User: The target is ribokinase from Lachnospiraceae.

Target sequence: MLLLQNEINLLRELMEIACEKGMKVVLNPSPMNENVTSCDLSRVSLFILNELEAGQLVGETEPEQMIAAMRVKYPEAATVLTLGKAGSIYADGERVCRCPCFPVEAVDTTAAGDTFAGYYLTAMLCGREVGECLRTASAASALAVTKRGAAPSIPYYKDVEEFLRSR

Starting nanobody, numbered sequentially: QVQLQESGGGLVQAGGSLRLSCAGSGRFDSIKRMAWFRQAPGKEREFVSSINRRGGSTVYRDSVKGRFTIARDNAANAVYLQMNSLKPEDTAVYYCAAYDEADGRTYWGQGTQVTVSS

The predicted pose of the binder on its target:
């Protein structure tokens, strides 16, 4: 599995290599720009996007329309769409799974998206169901936004587990 | 702009067949992929099937695979959905969608009702 974000200068080349080796590609384009939109994204297996990025990619403004348009444009991919206070959505061609957000007092949202993506992927690689992947990633993101800074705000897994238990 | 019009819906008994058509007008030479979605009352709209411009890439949701066949006629600017062995759970409004690579947008039809009686 190969996680790609827009901070990599060789995005096109890495996607071609992953395709040749039969690797699944996950794209979290933090942020979306011409480097990402100019690439052939048809080989992506999973998109992890916020509303702004999804809108830039498919031109829709409503989450349900974004999900449907992603399905048409990228028929081989699943999409995780983060919606801030409205939670998150996973969709593929078979199912749609929704997860509400965990309400917290946000201090600094800088690491929220990367924290979500990292925890989602870790749970997925551990064989967790999509609903649990969404819940764990949502909890980790919620903890991250309660602290300042990007890397210092990323929670340890034990803190995420305690957060989920104490709900 | 791309405009889509579905037709071919109706009432049919379980086990029966229907063929849906979706005729396109407007700028159609840039339509890279066409799809069918459906929505039953009180449920979310769900993907059914899609097909690329040349017809070599077809995708089906598992519950319709082997029963439904999508086909595309580029000369007629149309997509079709042949629905065989219909079941009551196939009852829904069926929507046609087209992804236009020239403007990066997906266009939708108004829908056609399919009702499968037991």
């Amino acid at each position: 599995m190969l996680l790609l974000q827009n901070e990599i200068n060789l995005l096109r080349e890495l996607m071609e290599i992953a395709c040749e080796k039969g690797m699944k590609v996950v794209l979290n384009p933090s942020p979306m720009n011409e480097n990402v939109t100019s690439c052939d994204l048809s080989r992506v297996s999973l998109f992890i996007l916020n509303e702004l990025e999804a809108g830039q990619l498919v031109g829709e403004t409503e989450p349900e329309q974004m999900i449907a348009a992603m399905r048409v444009k990228y028929p081989e991919a699943a999409t995780v769409l983060t919606l801030g206070k409205a939670g998150s959505i996973y969709a593929d061609g078979e199912r749609v799974c929704r997860c509400p957000c965990f309400p917290v007092e946000a201090v600094d949202t800088t690491a929220a998206g990367d924290t979500f993506a990292g925890y989602y992927l870790t749970a997925m690689l551990c064989g967790r169901e999509v609903g649990e992947c969404l819940r764990t990633a949502s909890a980790a993101s919620a903890l991250a936004v309660t602290k300042r800074g990007a890397a210092p705000s990323i929670p340890y897994y034990k803190d995420v587990e305690e957060f989920l238990r104490s709900r | 702009q791309v405009q889509l019009q579905e037709s071919g819906g109706g009432l049919v008994q379980a086990g029966g067949s229907l063929r849906l058509s979706c005729a396109g007008s407007g700028r159609f030479d840039s339509i890279k992929r066409m799809a069918w979605f459906r929505q039953a009352p009180g449920k979310e709209r769900e993907f059914v099937s899609s097909i690329n411009r040349r017809g070599g890439s077809t995708v089906y949701r598992d519950s319709v695979k082997g029963r439904f066949t999508i086909a595309r006629d580029n000369a007629a600017n149309a997509v079709y959905l042949q629905m065989n062995s219909l079941k009551p759970e196939d009852t829904a409004v069926y929507y046609c969608a087209a992804y236009d690579e020239a403007d990066g947008r997906t266009y939708w039809g108004q829908g056609t009702q399919v009702t499968v009686s037991s």

Reply: Every structure and outcome here is a computed prediction, with no laboratory measurement behind it.

User: The first step is R33→V/V59→Q. Binder R33, in CDR1, rests on target V72 and P75, while binder V59, in CDR2, grazes target P75 and E76. What happens?

Reply: The variant scores far below the start, which remains the running best. No reliable pose emerges. Valine may be too short to replace arginine's packing, though either swap could be responsible.

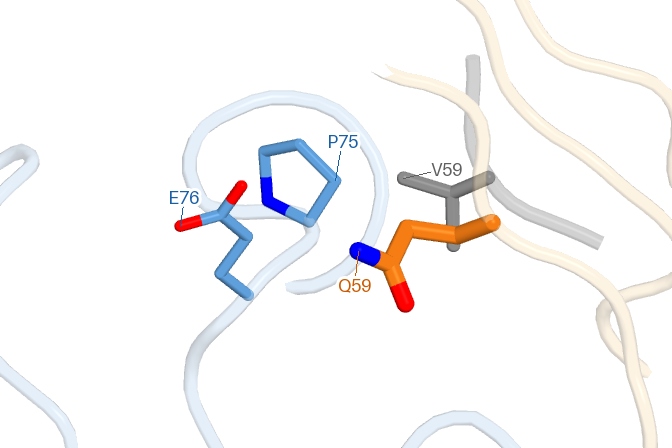
V59→Q near target P75 and E76, with old side chains gray, new ones orange and target residues blue. Each close-up shows one of several predicted models, with close polar atoms joined by dashes; a bond that most other predictions lack is treated as absent in the text.

User: What about R33→I/A35→L? Binder A35, also in CDR1, shares target V72 with R33.

Reply: It ranks far lower, and its placement is uncertain. Leucine may crowd a spot where alanine's methyl already meets the target.

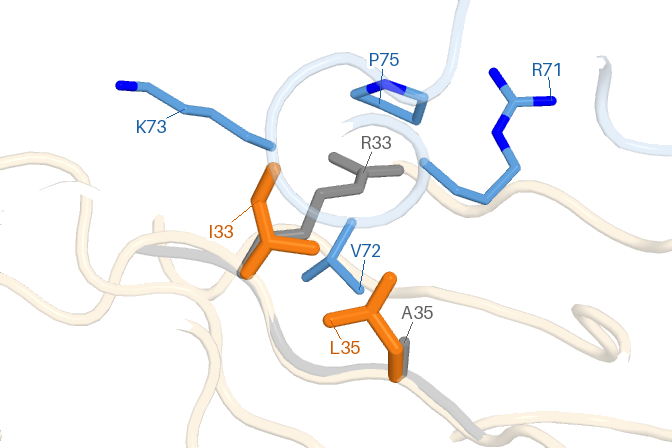
R33→I/A35→L with target R71, V72, K73 and P75.

User: In CDR3, binder R105 hydrogen-bonds to the backbone of target G59, and binder T106 brushes target E60, A69 and V72. How does R105→S/T106→F fare?

Reply: It ranks about level and is not kept. Binder F106 lies against target E60, A68, A69 and V72, with a backbone hydrogen bond to E60, and binder Y99 gains target V58. However, the bonds to target G59, G93 and K73 disappear, as does binder A35's packing. Gains and losses plausibly cancel.

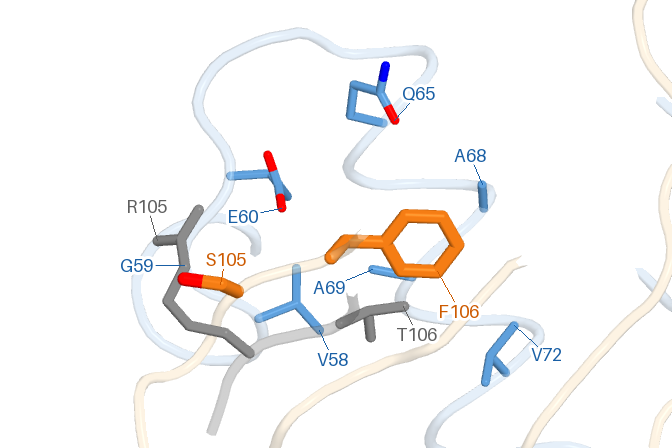
R105→S/T106→F with target G59, E60, A68, A69 and V72.

User: And R33→Q/R54→D? Binder R33 covers target V72 and P75, while R54, in CDR2, has no lasting contact.

Reply: This pair is predicted to destabilize the complex greatly. The nanobody adopts another pose, with its Q33 against target L52 and its D54 still unengaged. Losing R33's packing may undermine the original arrangement.

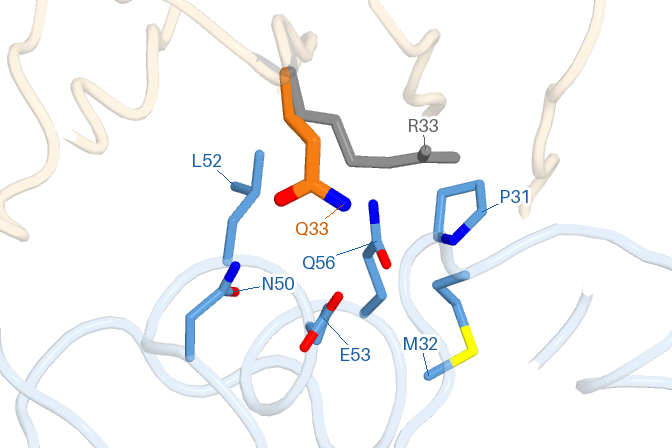
R33→Q with target N50, L52, E53 and Q56.

User: Next is A97→S/Y99→N in CDR3. Binder A97 skims target V72, and binder Y99 both packs against and hydrogen-bonds to target K73.

Reply: That scores far below the start, with no dependable pose. Asparagine can hydrogen-bond, but probably cannot replace a broad ring lying along lysine's hydrocarbon stem.

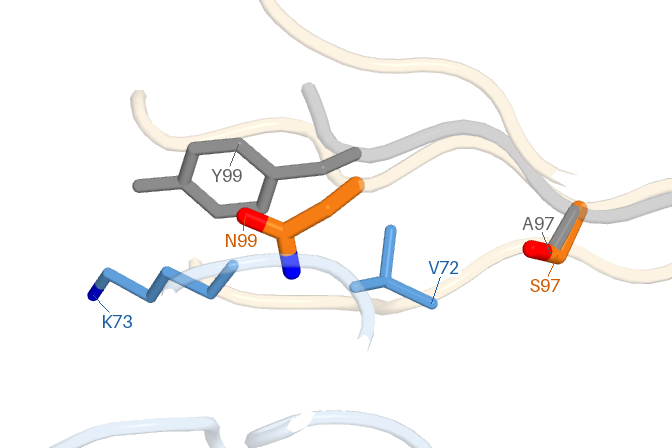
A97→S/Y99→N with target V72 and K73.

User: How about R33→H/T106→V? Binder R33 sits on target V72 and P75, and T106 only brushes target E60, A69 and V72.

Reply: It ranks higher and becomes the running best. Binder H33 packs against target K73 and P75, and V106 against target A69 and V72, although binder Y99 loses its hydrogen bond. Trading threonine's hydroxyl for a methyl likely suits this nonpolar helix face, and histidine puts less positive charge beside the lysine. The credit cannot be divided.

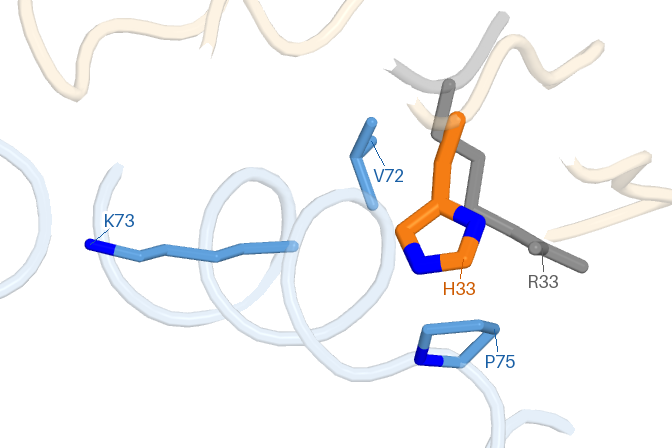
R33→H with target V72, K73 and P75.

User: From that design, what does S57→R/Y99→D do? Binder S57, in CDR2, lightly touches target E76, and Y99 leans on target K73.

Reply: It scores far below the running best, and no trustworthy pose forms. Both swaps offer opposite charges to their neighbours, but that apparently cannot make up for the missing ring.

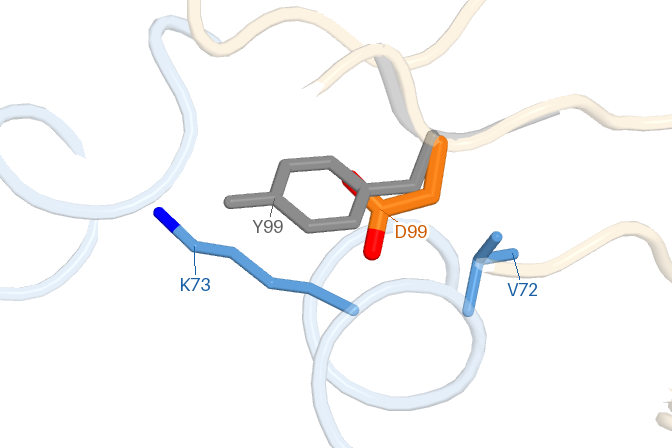
Y99→D with target V72 and K73.

User: And Y99→A/G104→Q? Binder Y99 rests on target K73, while G104, in CDR3, grazes target L57, V58 and K73.

Reply: A large destabilization of the complex is predicted, with the pose unresolved. Alanine removes most of the tyrosine's packing surface, a likely cost whatever glutamine does.

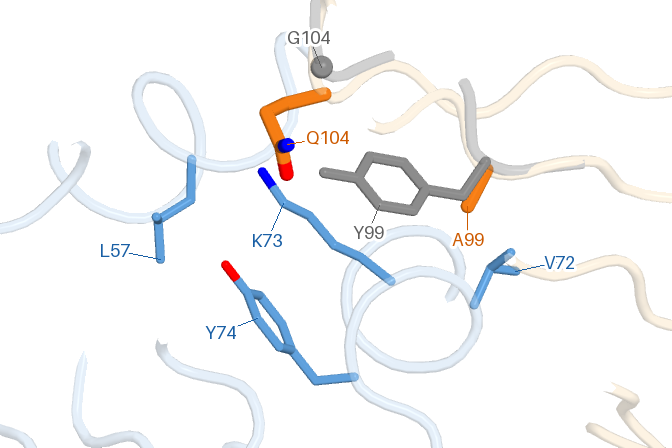
Y99→A/G104→Q with target L57, V72, K73 and Y74.

User: What of H33→Q/V106→T? Binder H33 contacts target K73 and P75, and V106 contacts target A69 and V72.

Reply: The variant ranks far lower and lacks a credible pose. It differs from the start only by glutamine at binder position 33, which suggests glutamine cannot stand in for the flat, stackable groups of histidine or arginine.

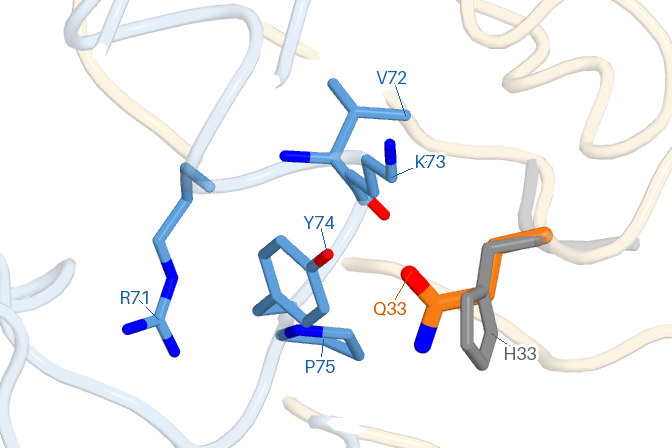
H33→Q with target V72, K73 and P75.

User: Then comes A35→M/S50→V. Binder A35 meets target V72, and S50, in CDR2, just reaches target P75.

Reply: It scores far below the running best, with no settled placement. Both side chains grow, perhaps holding the target helix away from the nanobody.

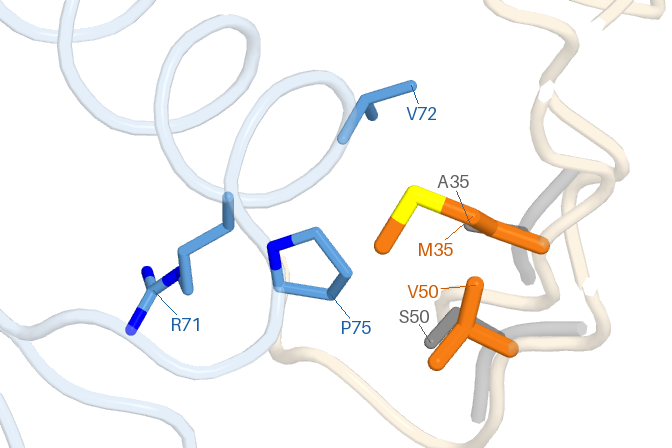
A35→M/S50→V with target R71, V72 and P75.

User: What about A35→V/S57→M, where binder A35 packs against target V72 and S57 skims target E76?

Reply: This ranks far lower too, without a reliable pose. Leucine, methionine and valine at binder position 35 all accompany large losses, suggesting little spare room, though each comes with a second swap.

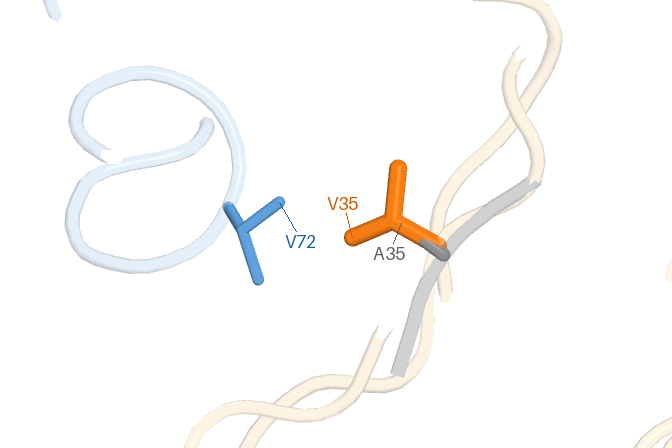
A35→V with target V72.

User: How does S57→N/Y99→H do? Binder S57 is at the edge of target E76, and Y99 lies on target K73.

Reply: It is predicted to destabilize the complex severely, leaving the pose uncertain. Histidine's smaller, more polar ring may cover the lysine poorly.

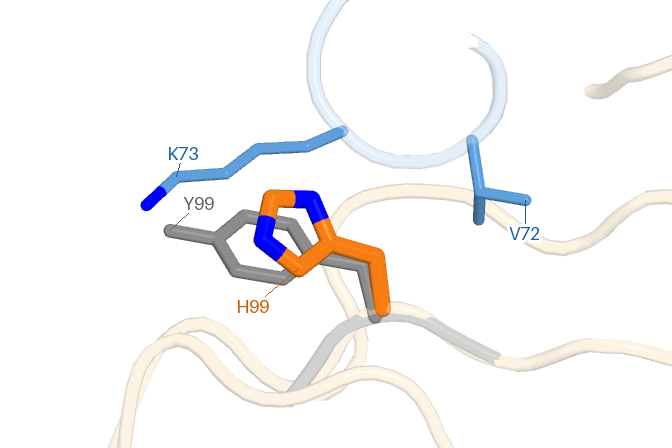
Y99→H with target V72 and K73.

User: And A98→L/G104→E in CDR3? Binder A98 brushes target V72, and G104 brushes target L57, V58 and K73.

Reply: The pair scores far below the running best and yields no dependable pose. Leucine might disturb the loop's base, or glutamate might sit badly near backbone carbonyls, but there are no contacts to decide by.

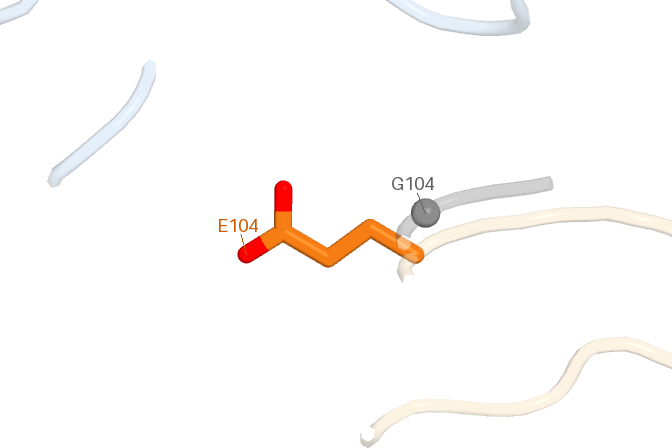
G104→E, with no target residue near enough to draw.

User: Next is V59→Y/Y99→Q. Binder V59 grazes target R71, P75 and E76, while Y99 packs against target K73.

Reply: It ranks far lower, and the nanobody finds no convincing placement. Removing the ring at binder position 99 is again a plausible cause, though extra bulk at 59 could contribute.

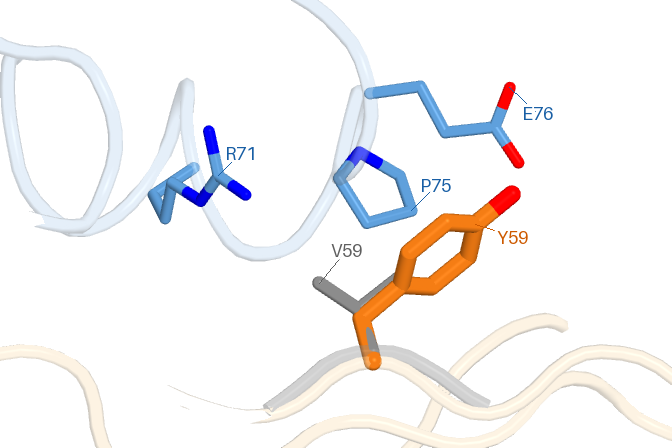
V59→Y with target R71, P75 and E76.

User: What happens with A98→H/Y99→F? Binder A98 lightly touches target V72, and Y99 rests on target K73.

Reply: It scores below the running best and is dropped, though the loss is milder than with other replacements of Y99. Binder F99 packs against target V58, V72 and K73, and H98 still skims V72. Binder S57 gains a hydrogen bond to target E76, and binder G104 a backbone one to target G59. The six-membered ring seems to preserve the pose, but these contacts do not explain the decline.

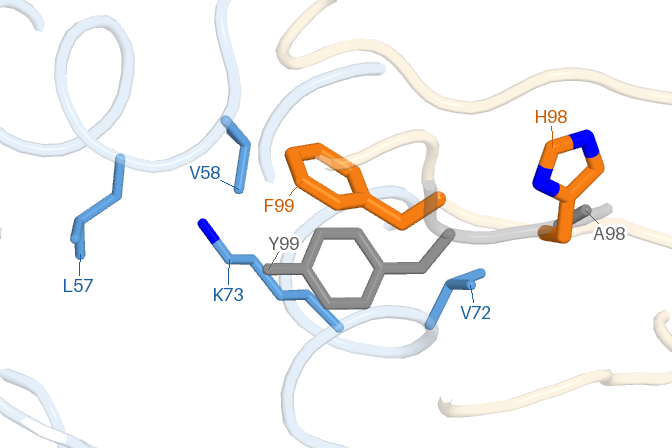
A98→H/Y99→F with target L57, V58, V72 and K73.

User: And E101→D/G104→R? Binder E101, in CDR3, has no stable contact, and G104 only grazes target L57, V58 and K73.

Reply: These swaps are predicted to stabilize the complex, making a new running best. Binder D101 forms a salt bridge with target K73. Binder R104 hydrogen-bonds to the backbone of target G55 and Q56 and lies against G59. Binder S50 and V59 settle onto target P75 and E76 respectively, while H33 leaves P75. Shorter aspartate may position its charge better, and arginine suits carbonyls exposed near a helix end, but neither is tested alone.

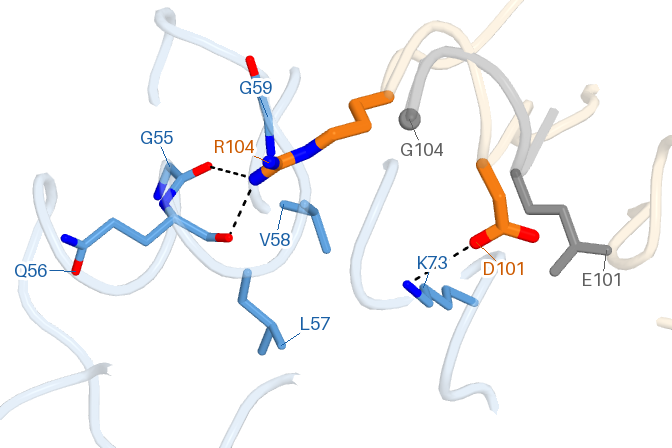
E101→D/G104→R with target G55, Q56, G59 and K73.

User: From there, what about M34→F/D101→V? Binder M34, in CDR1, barely reaches target V72, and D101 pairs with target K73.

Reply: It ranks far lower, with no trustworthy pose. Valine cannot form the salt bridge, and phenylalanine may strain a position that usually faces the nanobody's core.

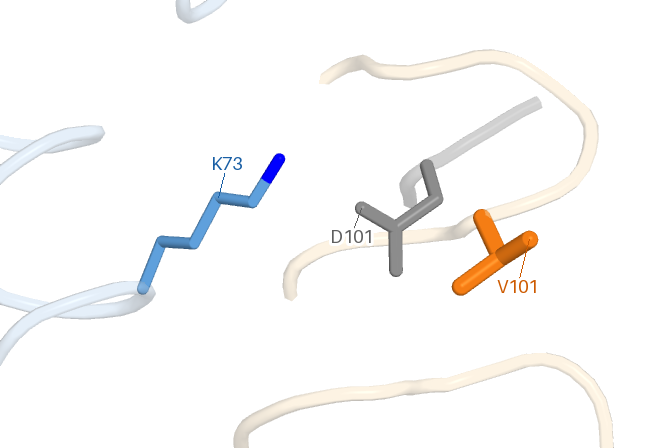
D101→V with target K73.

User: Which design is best overall?

Reply: The one carrying R33→H/E101→D/G104→R/T106→V, which scores far above the start and has a confidently predicted interface.

Final sequence: QVQLQESGGGLVQAGGSLRLSCAGSGRFDSIKHMAWFRQAPGKEREFVSSINRRGGSTVYRDSVKGRFTIARDNAANAVYLQMNSLKPEDTAVYYCAAYDDADRRVYWGQGTQVTVSS

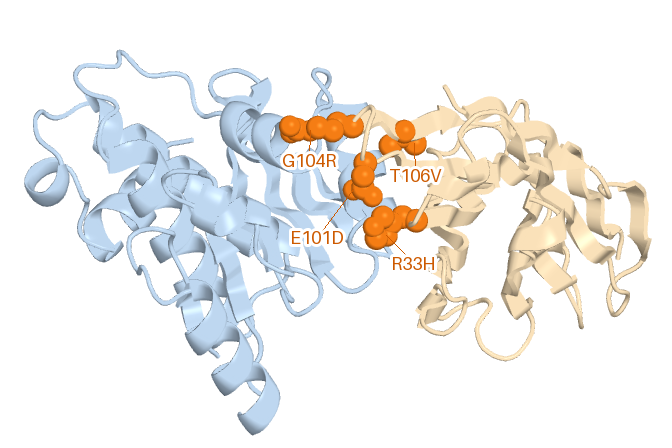
The whole final complex, with the target pale blue, the binder pale orange and side chains that differ from the start as orange spheres.

User: What does this target want from a binder?

Reply: The predictions favor close packing around target A68, A69, V72 and K73, using histidine at binder position 33, small alanine at 35, tyrosine at 99 and nonpolar valine at 106. Around that patch, they favor binder D101 pairing with target K73 and binder R104 donating hydrogen bonds to the backbone of target G55 and Q56.

The framework also contributes, although no step varies these contacts directly. Binder F37 covers target R71 and V72, binder W108 covers target A68, binder E44 pairs with target R98, and binder F47, R61 and D62 meet the target's G93–E94 loop.

Since the swaps come in pairs, individual blame is tentative. Still, the predictions argue against enlarging binder A35 or A98, replacing Y99, putting valine, isoleucine or glutamine at 33, or making 101 nonpolar.